Engineer: The target is an anti-sigma factor antagonist, with this sequence: MNAGIGQTWRSKTTVRNRTAVVTLFGELDIAGAGELRDVLHAAIARATQVQVDMARVTFIDSTVLTTFVNAHHRAADASVSFAVVNPAGHVRRVLTMTGILSLLTSPEDDD

The starting binder is an antibody Fv, numbered sequentially along each chain: VH: QVQLVQSGAEVKKPGSSVKVSCKASGGTLSTILFHWVRQAPGQGLEWIGRILLFLGIANYNQKFKGRATITADKSTSTAYMELSSLRSEDTAVYYCARTILGDGESSTYWGQGTLVTVSS VL: QIQLTQSPSSLSASVGDRVTITCSASSSITILYWYQQKPGKAPKAWIYYASNLMSGVPSRFSGSGSGTDYTLTISSLQPEDFATYYCQQKGDKDVTFGGGTKVEIK

In silico complex, binder last:
């Protein structure tokens, strides 16, 4: 139940060997931020490593940036490795220009 | 449509601090990223740092580590840059610049500049 | 800590001339901007992502490059183009400007 009718995005979570891969698709904005938080928190609860695959994400706004930053902190508190992988195009530029690319793409906390 | 208005010129003594403000008005509900850049007389542009308004995440040029503090007030869409332990070589025009994230990469605006003069 | 080296630091040219300005990075970069600055004025963003003109920028301007080597070209210089041009890289950890290229009337 990771996408509603008329939603601009969806997710798929696969868990193997205590690694969760959360694959995200489409355009992520404030409308999806609450559901995205729940998806990420569930993955953190089920695994020792979480990878968030952004290869098919085409848009991200500031609300969603906050969601990822908060999930990163939650994972660190739970001693769960958390990383965004394959950010591309617009998404990679936004993460780079805001200065949070290395924060989200590094599994180690280096404040 | 988008305007950045900076606080007025300042004359400071060596060893003191200055705090320059930059208020954004107009524009969309996009994420606001502020940069602070300075230019000494007859010199080029020098990046001081940036702040992502809504997250309060700031990054600094290593040259200014320990002396520059960039903050923001999201309720007024205002960024601040404070520079401490001022020296004569800190005399410059200080600019803020803003990028609206999520609204296309072509949206970058600059304030009018704030002259800070450090003299004894 | 990425350094941007612009060449030349200044040049003199006549109206109608083709002008090329280079910007070389000390290591590979992904986000490069060009700015135009006239005396006494704040800089204006001119070219974003190496090759995209900002709104209102005349088509005689173009940008190209990737990795470490970038150029700004003015195909036929006009009186309003006499200014200082800066390249800028926007990175995750830092932002760096080139030293500038002053374009003067001959």
């Amino acid at each position: 139940m990771n996408a509603g009718i008329g939603q601009t995005w969806r997710s798929k979570t696969t868990v193997r060997n205590r690694t969760a891969v959360v694959t995200l698709f489409g355009e992520l904005d404030i409308a999806g931020a609450g559901e995205l938080r729940d998806v990420l928190h569930a993955a953190i609860a089920r695994a020792t490593q979480v990878q968030v695959d952004m290869a098919r994400v085409t848009f991200i706004d500031s609300t969603v940036l906050t969601t990822f930053v908060n999930a990163h902190h939650r994972a660190a508190d739970a001693s769960v490795s958390f990383a965004v992988v394959n950010p591309a195009g617009h998404v990679r530029r936004v993460l780079t220009m805001t200065g949070i690319l290395s924060l989200l793409t590094s599994p180690e906390d280096d404040d | 449509q988008v305007q950045l208005v900076q606080s007025g010129a300042e004359v400071k003594k060596p060893g003191s601090s200055v705090k320059v403000s930059c208020k954004a008005s107009g524009g969309t509900l996009s994420t606001i990223l502020f940069h602070w850049v300075r230019q000494a007389p007859g010199q080029g542009l020098e990046w001081i740092g940036r702040i992502l308004l809504f997250l309060g995440i700031a990054n600094y040029n290593q040259k200014f580590k320990g002396r520059a503090t960039i903050t923001a007030d999201k309720s007024t869409s205002t960024a601040y840059m404070e520079l401490s332990s001022l020296r004569s070589e800190d005399t410059a025009v200080y600019y803020c610049a803003r990028t609206i994230l999520g609204d296309g990469e072509s949206s970058t605006y600059w304030g009018q500049g704030t002259l800070v003069t450090v003299s004894s | 800590q990425i350094q941007l080296t612009q060449s030349p630091s200044s040049l003199s040219a006549s109206v109608g001339d083709r002008v090329t300005i280079t910007c070389s990075a000390s290591s590979s970069i992904t986000i490069l901007y060009w700015y135009q600055q006239k005396p006494g004025k704040a800089p204006k963003a001119w070219i974003y992502y190496a090759s995209n003109l900002m709104s209102g920028v005349p088509s005689r301007f173009s940008g190209s490059g990737s990795g470490t080597d970038y150029t700004l070209t003015i195909s036929s210089l006009q009186p309003e183009d006499f200014a200082t041009y800066y390249c800028q890289q926007k990175g995750d950890k830092d932002v760096t400007f080139g030293g500038g290229t002053k374009v003067e009337i001959k």

What does the site look like?

Analyst: All structures and binding effects here are computed predictions, and none should be taken as an experimental finding. The site is mostly helical. On the target, T66 and V69 meet heavy-chain L55, T98 lies against heavy-chain L33, L52 and L101, and M97 touches light-chain I31 and K90. Heavy-chain R50 and light-chain D92 hydrogen-bond to the target's backbone.

Engineer: What does the first trial, light-chain K90V in CDR-L3, do?

Analyst: It ranks better and becomes the baseline. Both side chains rest against target M97, and heavy-chain L101 now joins them there. A compact, uncharged valine probably suits that nonpolar methionine better than lysine, whose charge is costly to bury.

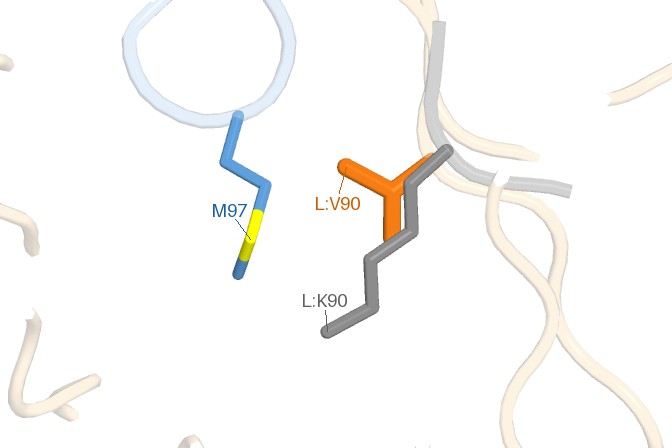
Light-chain K90V beside target M97, with the old side chain gray, the new one orange and the target blue. These views use one predicted model apiece and draw its polar contacts as dashes; the text follows the consensus of the predictions, so the two can differ.

Engineer: How about heavy-chain I57M with light-chain K93L?

Analyst: The pair is predicted to be harmless but brings no gain, so the baseline stays. The methionine in CDR-H2 keeps target I100 and reaches V69, while the leucine in CDR-L3 gives up a hydrogen bond to target S102. These effects may cancel, or both may be small.

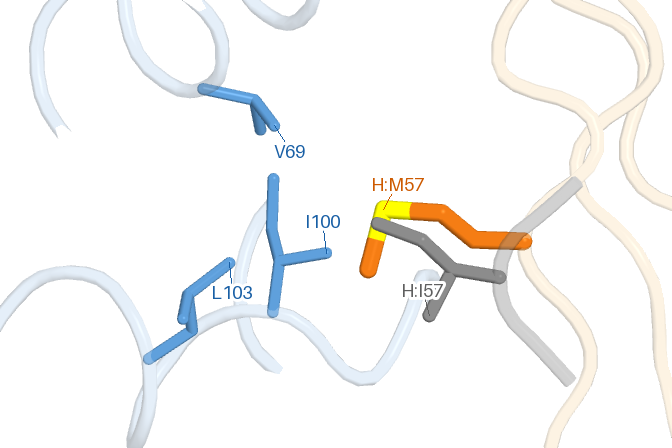
Heavy-chain I57M with target V69, I100 and L103.

Engineer: And heavy-chain D103Y, in CDR-H3?

Analyst: Predicted affinity holds about level, and the change is not kept. Aspartate only grazes target F59 and H90. Tyrosine settles against F59, but that aromatic contact alone seems to add little.

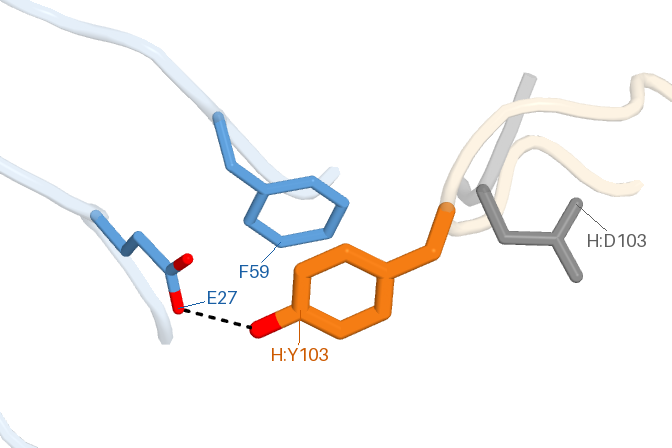
Heavy-chain D103Y near target E27 and F59.

Engineer: What comes of heavy-chain L33I and D103R plus light-chain T30E?

Analyst: The calculation favors them, and all three enter the baseline. The arginine lies against target F59 and forms a salt bridge with E27. In CDR-L1, glutamate pairs with target R92, where threonine has no stable contact. In CDR-H1, isoleucine keeps target T98 and adds M97, while heavy-chain L101 gains target V94. Matching charges plausibly help, though no single change can take the credit.

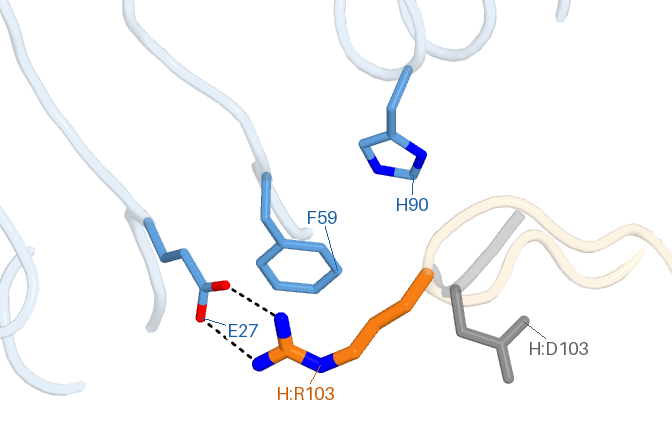
Heavy-chain D103R with target E27, F59 and H90.

Engineer: What about heavy-chain R50D, in CDR-H2?

Analyst: Predicted affinity falls, so arginine stays. It donates a hydrogen bond to the backbone of target M97, which the short, negative aspartate cannot replace. New hydrogen bonds elsewhere, to target H90 and G99, apparently do not compensate.

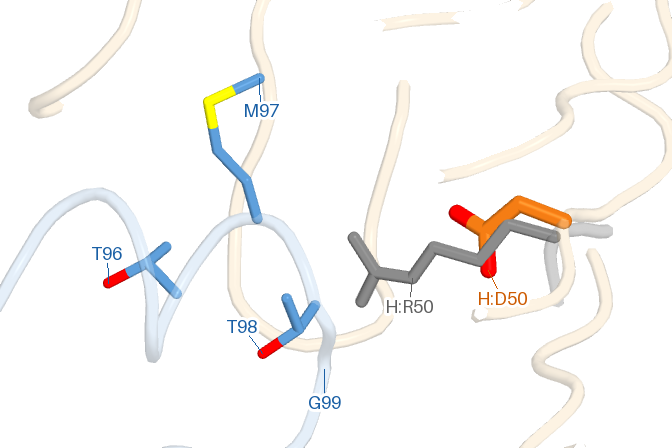
Heavy-chain R50D near target T96, M97, T98 and G99.

Engineer: Suppose heavy-chain S106M comes with light-chain Y33M.

Analyst: The design ranks about the same, and neither is adopted. The CDR-H3 methionine presses on target M97, which serine hardly reaches, but the CDR-L1 methionine loses tyrosine's contact with that residue. It looks like an even trade.

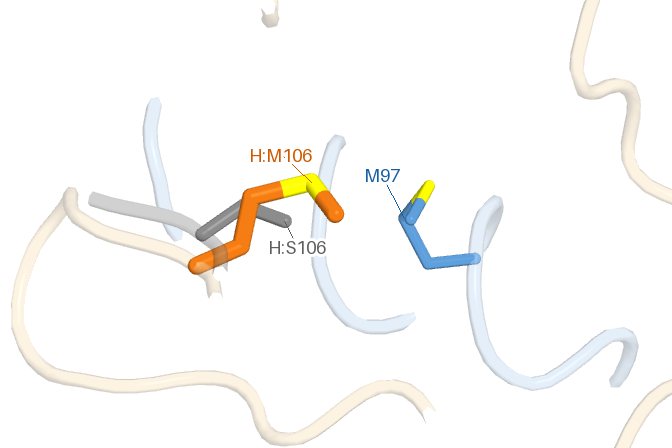
Heavy-chain S106M beside target M97.

Engineer: How do heavy-chain S30D and R103Y fare with light-chain Y49H?

Analyst: They are inferior by the score and are dropped. Tyrosine at heavy-chain 103 keeps target F59 but loses the E27 salt bridge. The histidine in CDR-L2 keeps target R93 but loses M97, and heavy-chain position 30 only brushes target S62 either way. The missing charge pair is a likely cause, though it is not isolated.

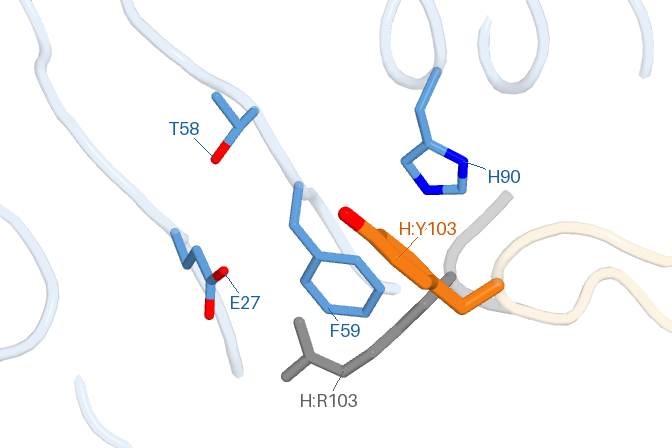
Heavy-chain R103Y with target E27, T58, F59 and H90.

Engineer: What happens with light-chain E30Q and D92L?

Analyst: This combination is predicted to be harmful, so the baseline stands. Glutamine turns the salt bridge with target R92 into a hydrogen bond. Leucine touches target T96 and L101, but forfeits aspartate's hydrogen bonds to the backbone of I100, L101 and S102 and to the S102 side chain. Nonpolar contact is probably a poor substitute where backbone groups need partners.

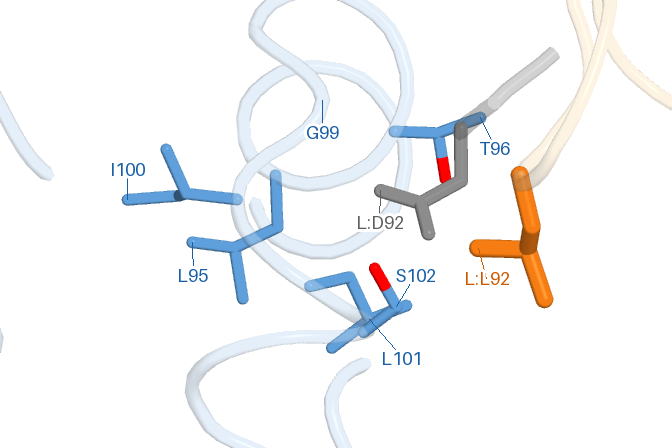
Light-chain D92L among target L95, T96 and G99 through S102.

Engineer: And heavy-chain L29F and I33M with light-chain E30R?

Analyst: That design ranks worse and is set aside. The new arginine puts a positive charge beside target R92, presumably replacing attraction with repulsion. In CDR-H1, methionine retains target T98 but loses M97, and phenylalanine loses leucine's faint touch on target S62. Either could add to the cost.

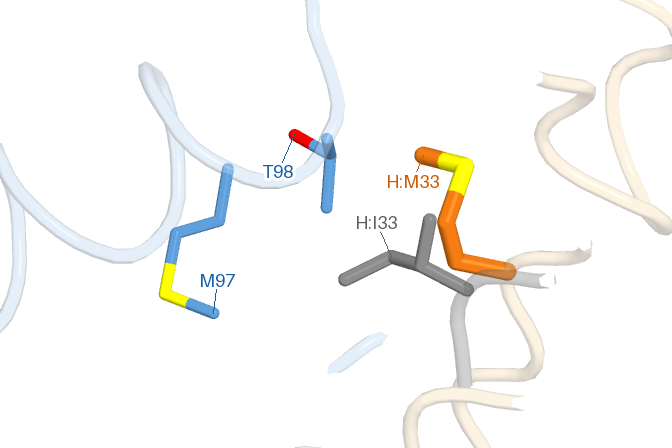
Heavy-chain I33M beside target M97 and T98.

Engineer: What about heavy-chain R103S together with light-chain I31Y?

Analyst: The pair is disfavored by the calculation and not kept. Serine's backbone hydrogen-bonds to target H90 and R93, but the contacts with E27 and F59 disappear. Tyrosine meets target R93, T96 and M97 just as isoleucine does. That points toward the lost arginine, although the ring's bulk may also matter.

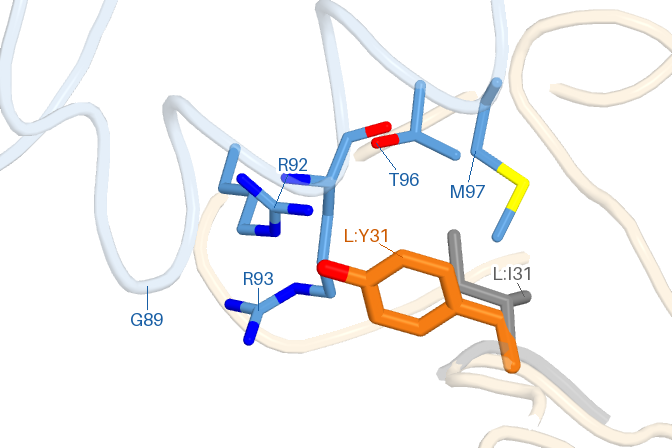
Light-chain I31Y with target G89, R92, R93, T96 and M97.

Engineer: How does light-chain Y33F with Y49Q compare?

Analyst: It is roughly equal by the score, leaving the baseline in place. Phenylalanine holds target M97 without tyrosine's hydroxyl. Glutamine stays against target R93 but lets go of M97, suggesting that this particular contact is dispensable.

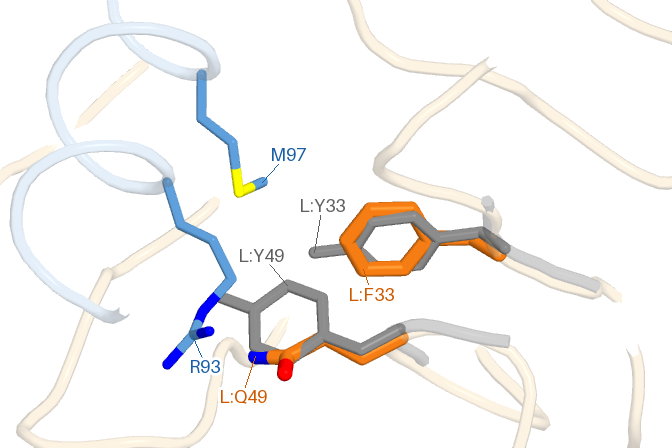
Light-chain Y49Q and Y33F near target R93 and M97.

Engineer: And heavy-chain N59S with G102A?

Analyst: Predicted affinity hardly moves, and neither carries forward. The CDR-H2 asparagine only skims target T98 and G99, and serine makes no lasting contact. The CDR-H3 glycine grazes target F59 and H90, and alanine only H90. There seems to be little here to lose.

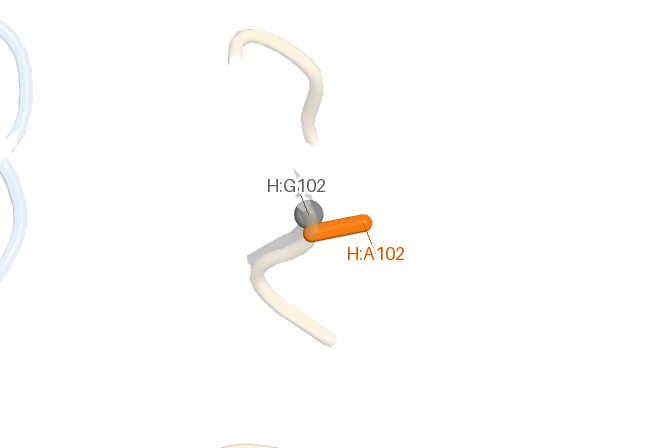
Heavy-chain G102A, with no target residue close enough to draw.

Engineer: What do light-chain E30D, Y49W and D92W do together?

Analyst: They rank worse, so the baseline is unchanged. Aspartate at position 30 preserves the salt bridge to target R92 with less packing, and tryptophan at 49 keeps target R93 and M97. Tryptophan at 92 lies against target T96, L101 and S102 but loses aspartate's hydrogen bonds. As with leucine there, that loss is the likeliest explanation.

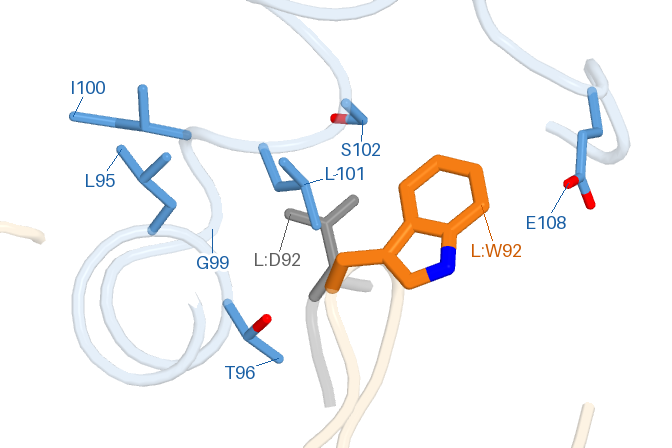
Light-chain D92W among target L95, T96, G99 through S102, and E108.

Engineer: What if light-chain Y33F is paired with Y49F?

Analyst: The calculation has no clear preference, and both tyrosines stay. Both phenylalanines still touch target M97, and the one at 49 also keeps target R93. The hydroxyl groups appear to contribute little.

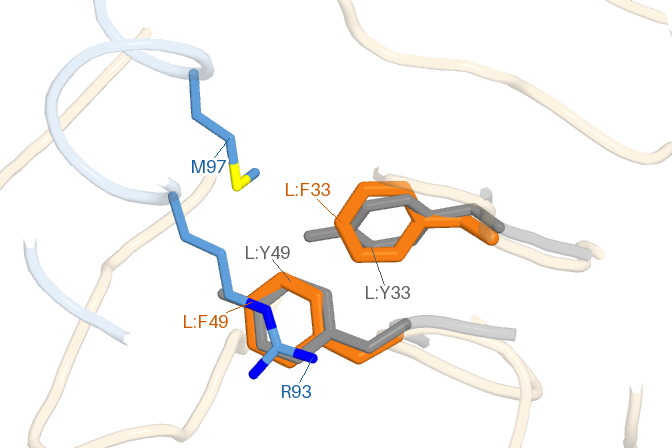
Light-chain Y49F and Y33F beside target R93 and M97.

Engineer: How about heavy-chain S30G and F54V?

Analyst: Predicted affinity rises, making this the new baseline. The local contacts do not explain why: position 30 still brushes target S62, and valine in CDR-H2 rests on S62 as phenylalanine does. Elsewhere, heavy-chain T31 and R50 gain hydrogen bonds to the target backbone at S62 and T96 respectively, and heavy-chain L52 reaches target I100, while light-chain Y49 and D92 lose some packing. Smaller side chains may let the loops settle differently.

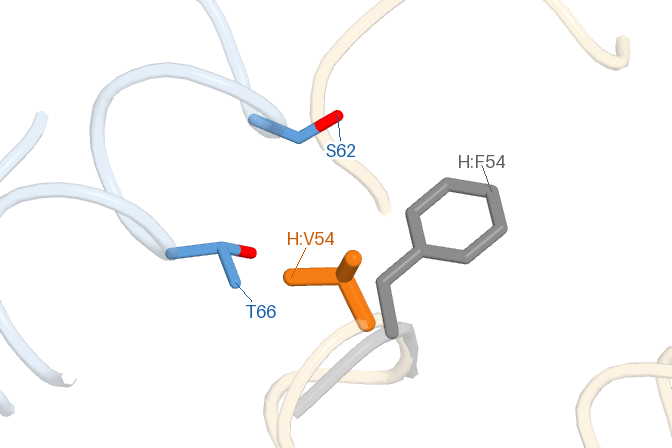
Heavy-chain F54V near target S62 and T66.

Engineer: What does light-chain D92T do alone?

Analyst: It is predicted to be harmless, with no advantage, so aspartate remains. Threonine keeps the hydrogen bonds to the backbone of target L101 and S102, though not to the S102 side chain. This suggests that satisfying the backbone matters more than carrying a negative charge.

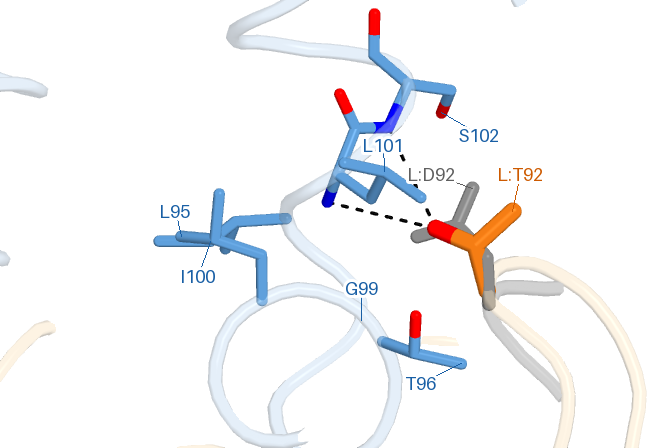
Light-chain D92T among target L95, T96 and G99 through S102.

Engineer: And light-chain Y49W with K93Y?

Analyst: The ranking is much the same, and the baseline holds. Tryptophan adds target M97 to the existing R93 contact. Tyrosine leans on and hydrogen-bonds to target S102, which lysine scarcely reaches. Extra contacts at these positions bring no evident benefit.

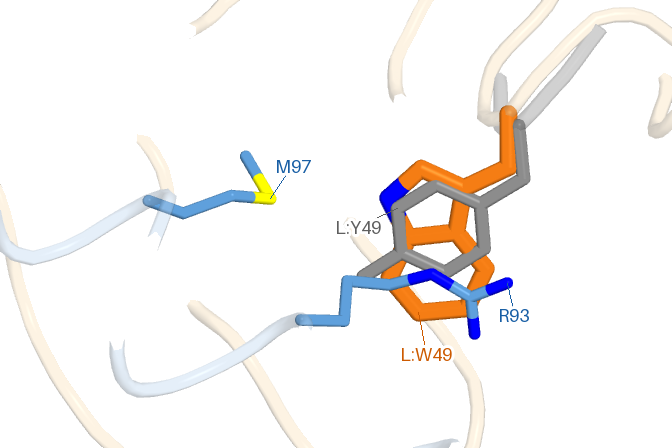
Light-chain Y49W beside target R93 and M97.

Engineer: What comes of heavy-chain L52N and G104R?

Analyst: They are predicted to be harmful and are not adopted. Asparagine keeps target T98 but loses I100, as does heavy-chain I57, although heavy-chain L55 gains target L65 and I100. The CDR-H3 arginine finds no stable partner where glycine grazes target H90 and R93. A polar group in a hydrophobic patch may be the problem, as may the loss of glycine's flexibility.

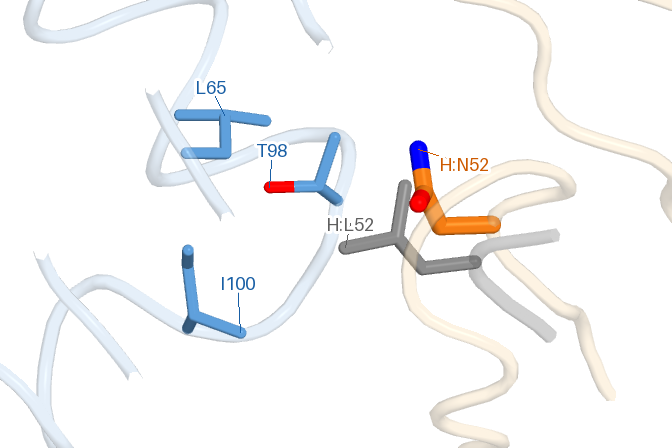
Heavy-chain L52N with target L65, T98 and I100.

Engineer: Which design is best overall?

Analyst: The one carrying heavy-chain S30G, L33I, F54V and D103R with light-chain T30E and K90V. It ranks far better than the start, and its interface is predicted with confidence: VH: QVQLVQSGAEVKKPGSSVKVSCKASGGTLGTIIFHWVRQAPGQGLEWIGRILLVLGIANYNQKFKGRATITADKSTSTAYMELSSLRSEDTAVYYCARTILGRGESSTYWGQGTLVTVSS VL: QIQLTQSPSSLSASVGDRVTITCSASSSIEILYWYQQKPGKAPKAWIYYASNLMSGVPSRFSGSGSGTDYTLTISSLQPEDFATYYCQQVGDKDVTFGGGTKVEIK

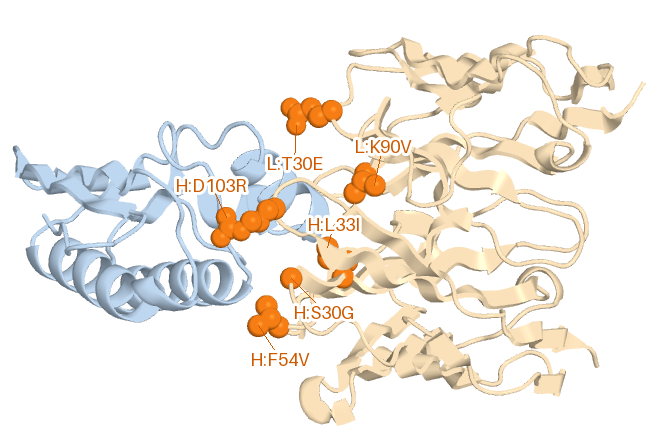
The whole final complex, with the target pale blue, the binder pale orange and side chains that differ from the start as orange spheres.

Engineer: So what does this target want from a binder?

Analyst: The predictions favor a nonpolar core with polar anchors. Light-chain I31, Y33 and V90 and heavy-chain L101 surround target M97, while heavy-chain I33, L52, L55 and I57 cover target T98, I100, T66 and V69. The target's backbone is best served by arginine at heavy-chain 50 and a small hydrogen-bonding residue, aspartate or threonine, at light-chain 92.

They also favor opposite charges, heavy-chain R103 facing target E27 and light-chain E30 facing target R92, and smaller residues at heavy-chain 30 and 54, though these all come from combined changes. Light-chain 49 and 93 appear tolerant.

The calculation argues against lysine at light-chain 90 and aspartate at heavy-chain 50. With less certainty, it disfavors a positive charge beside target R92, a polar residue at heavy-chain 52 and bulky hydrophobic side chains at light-chain 92.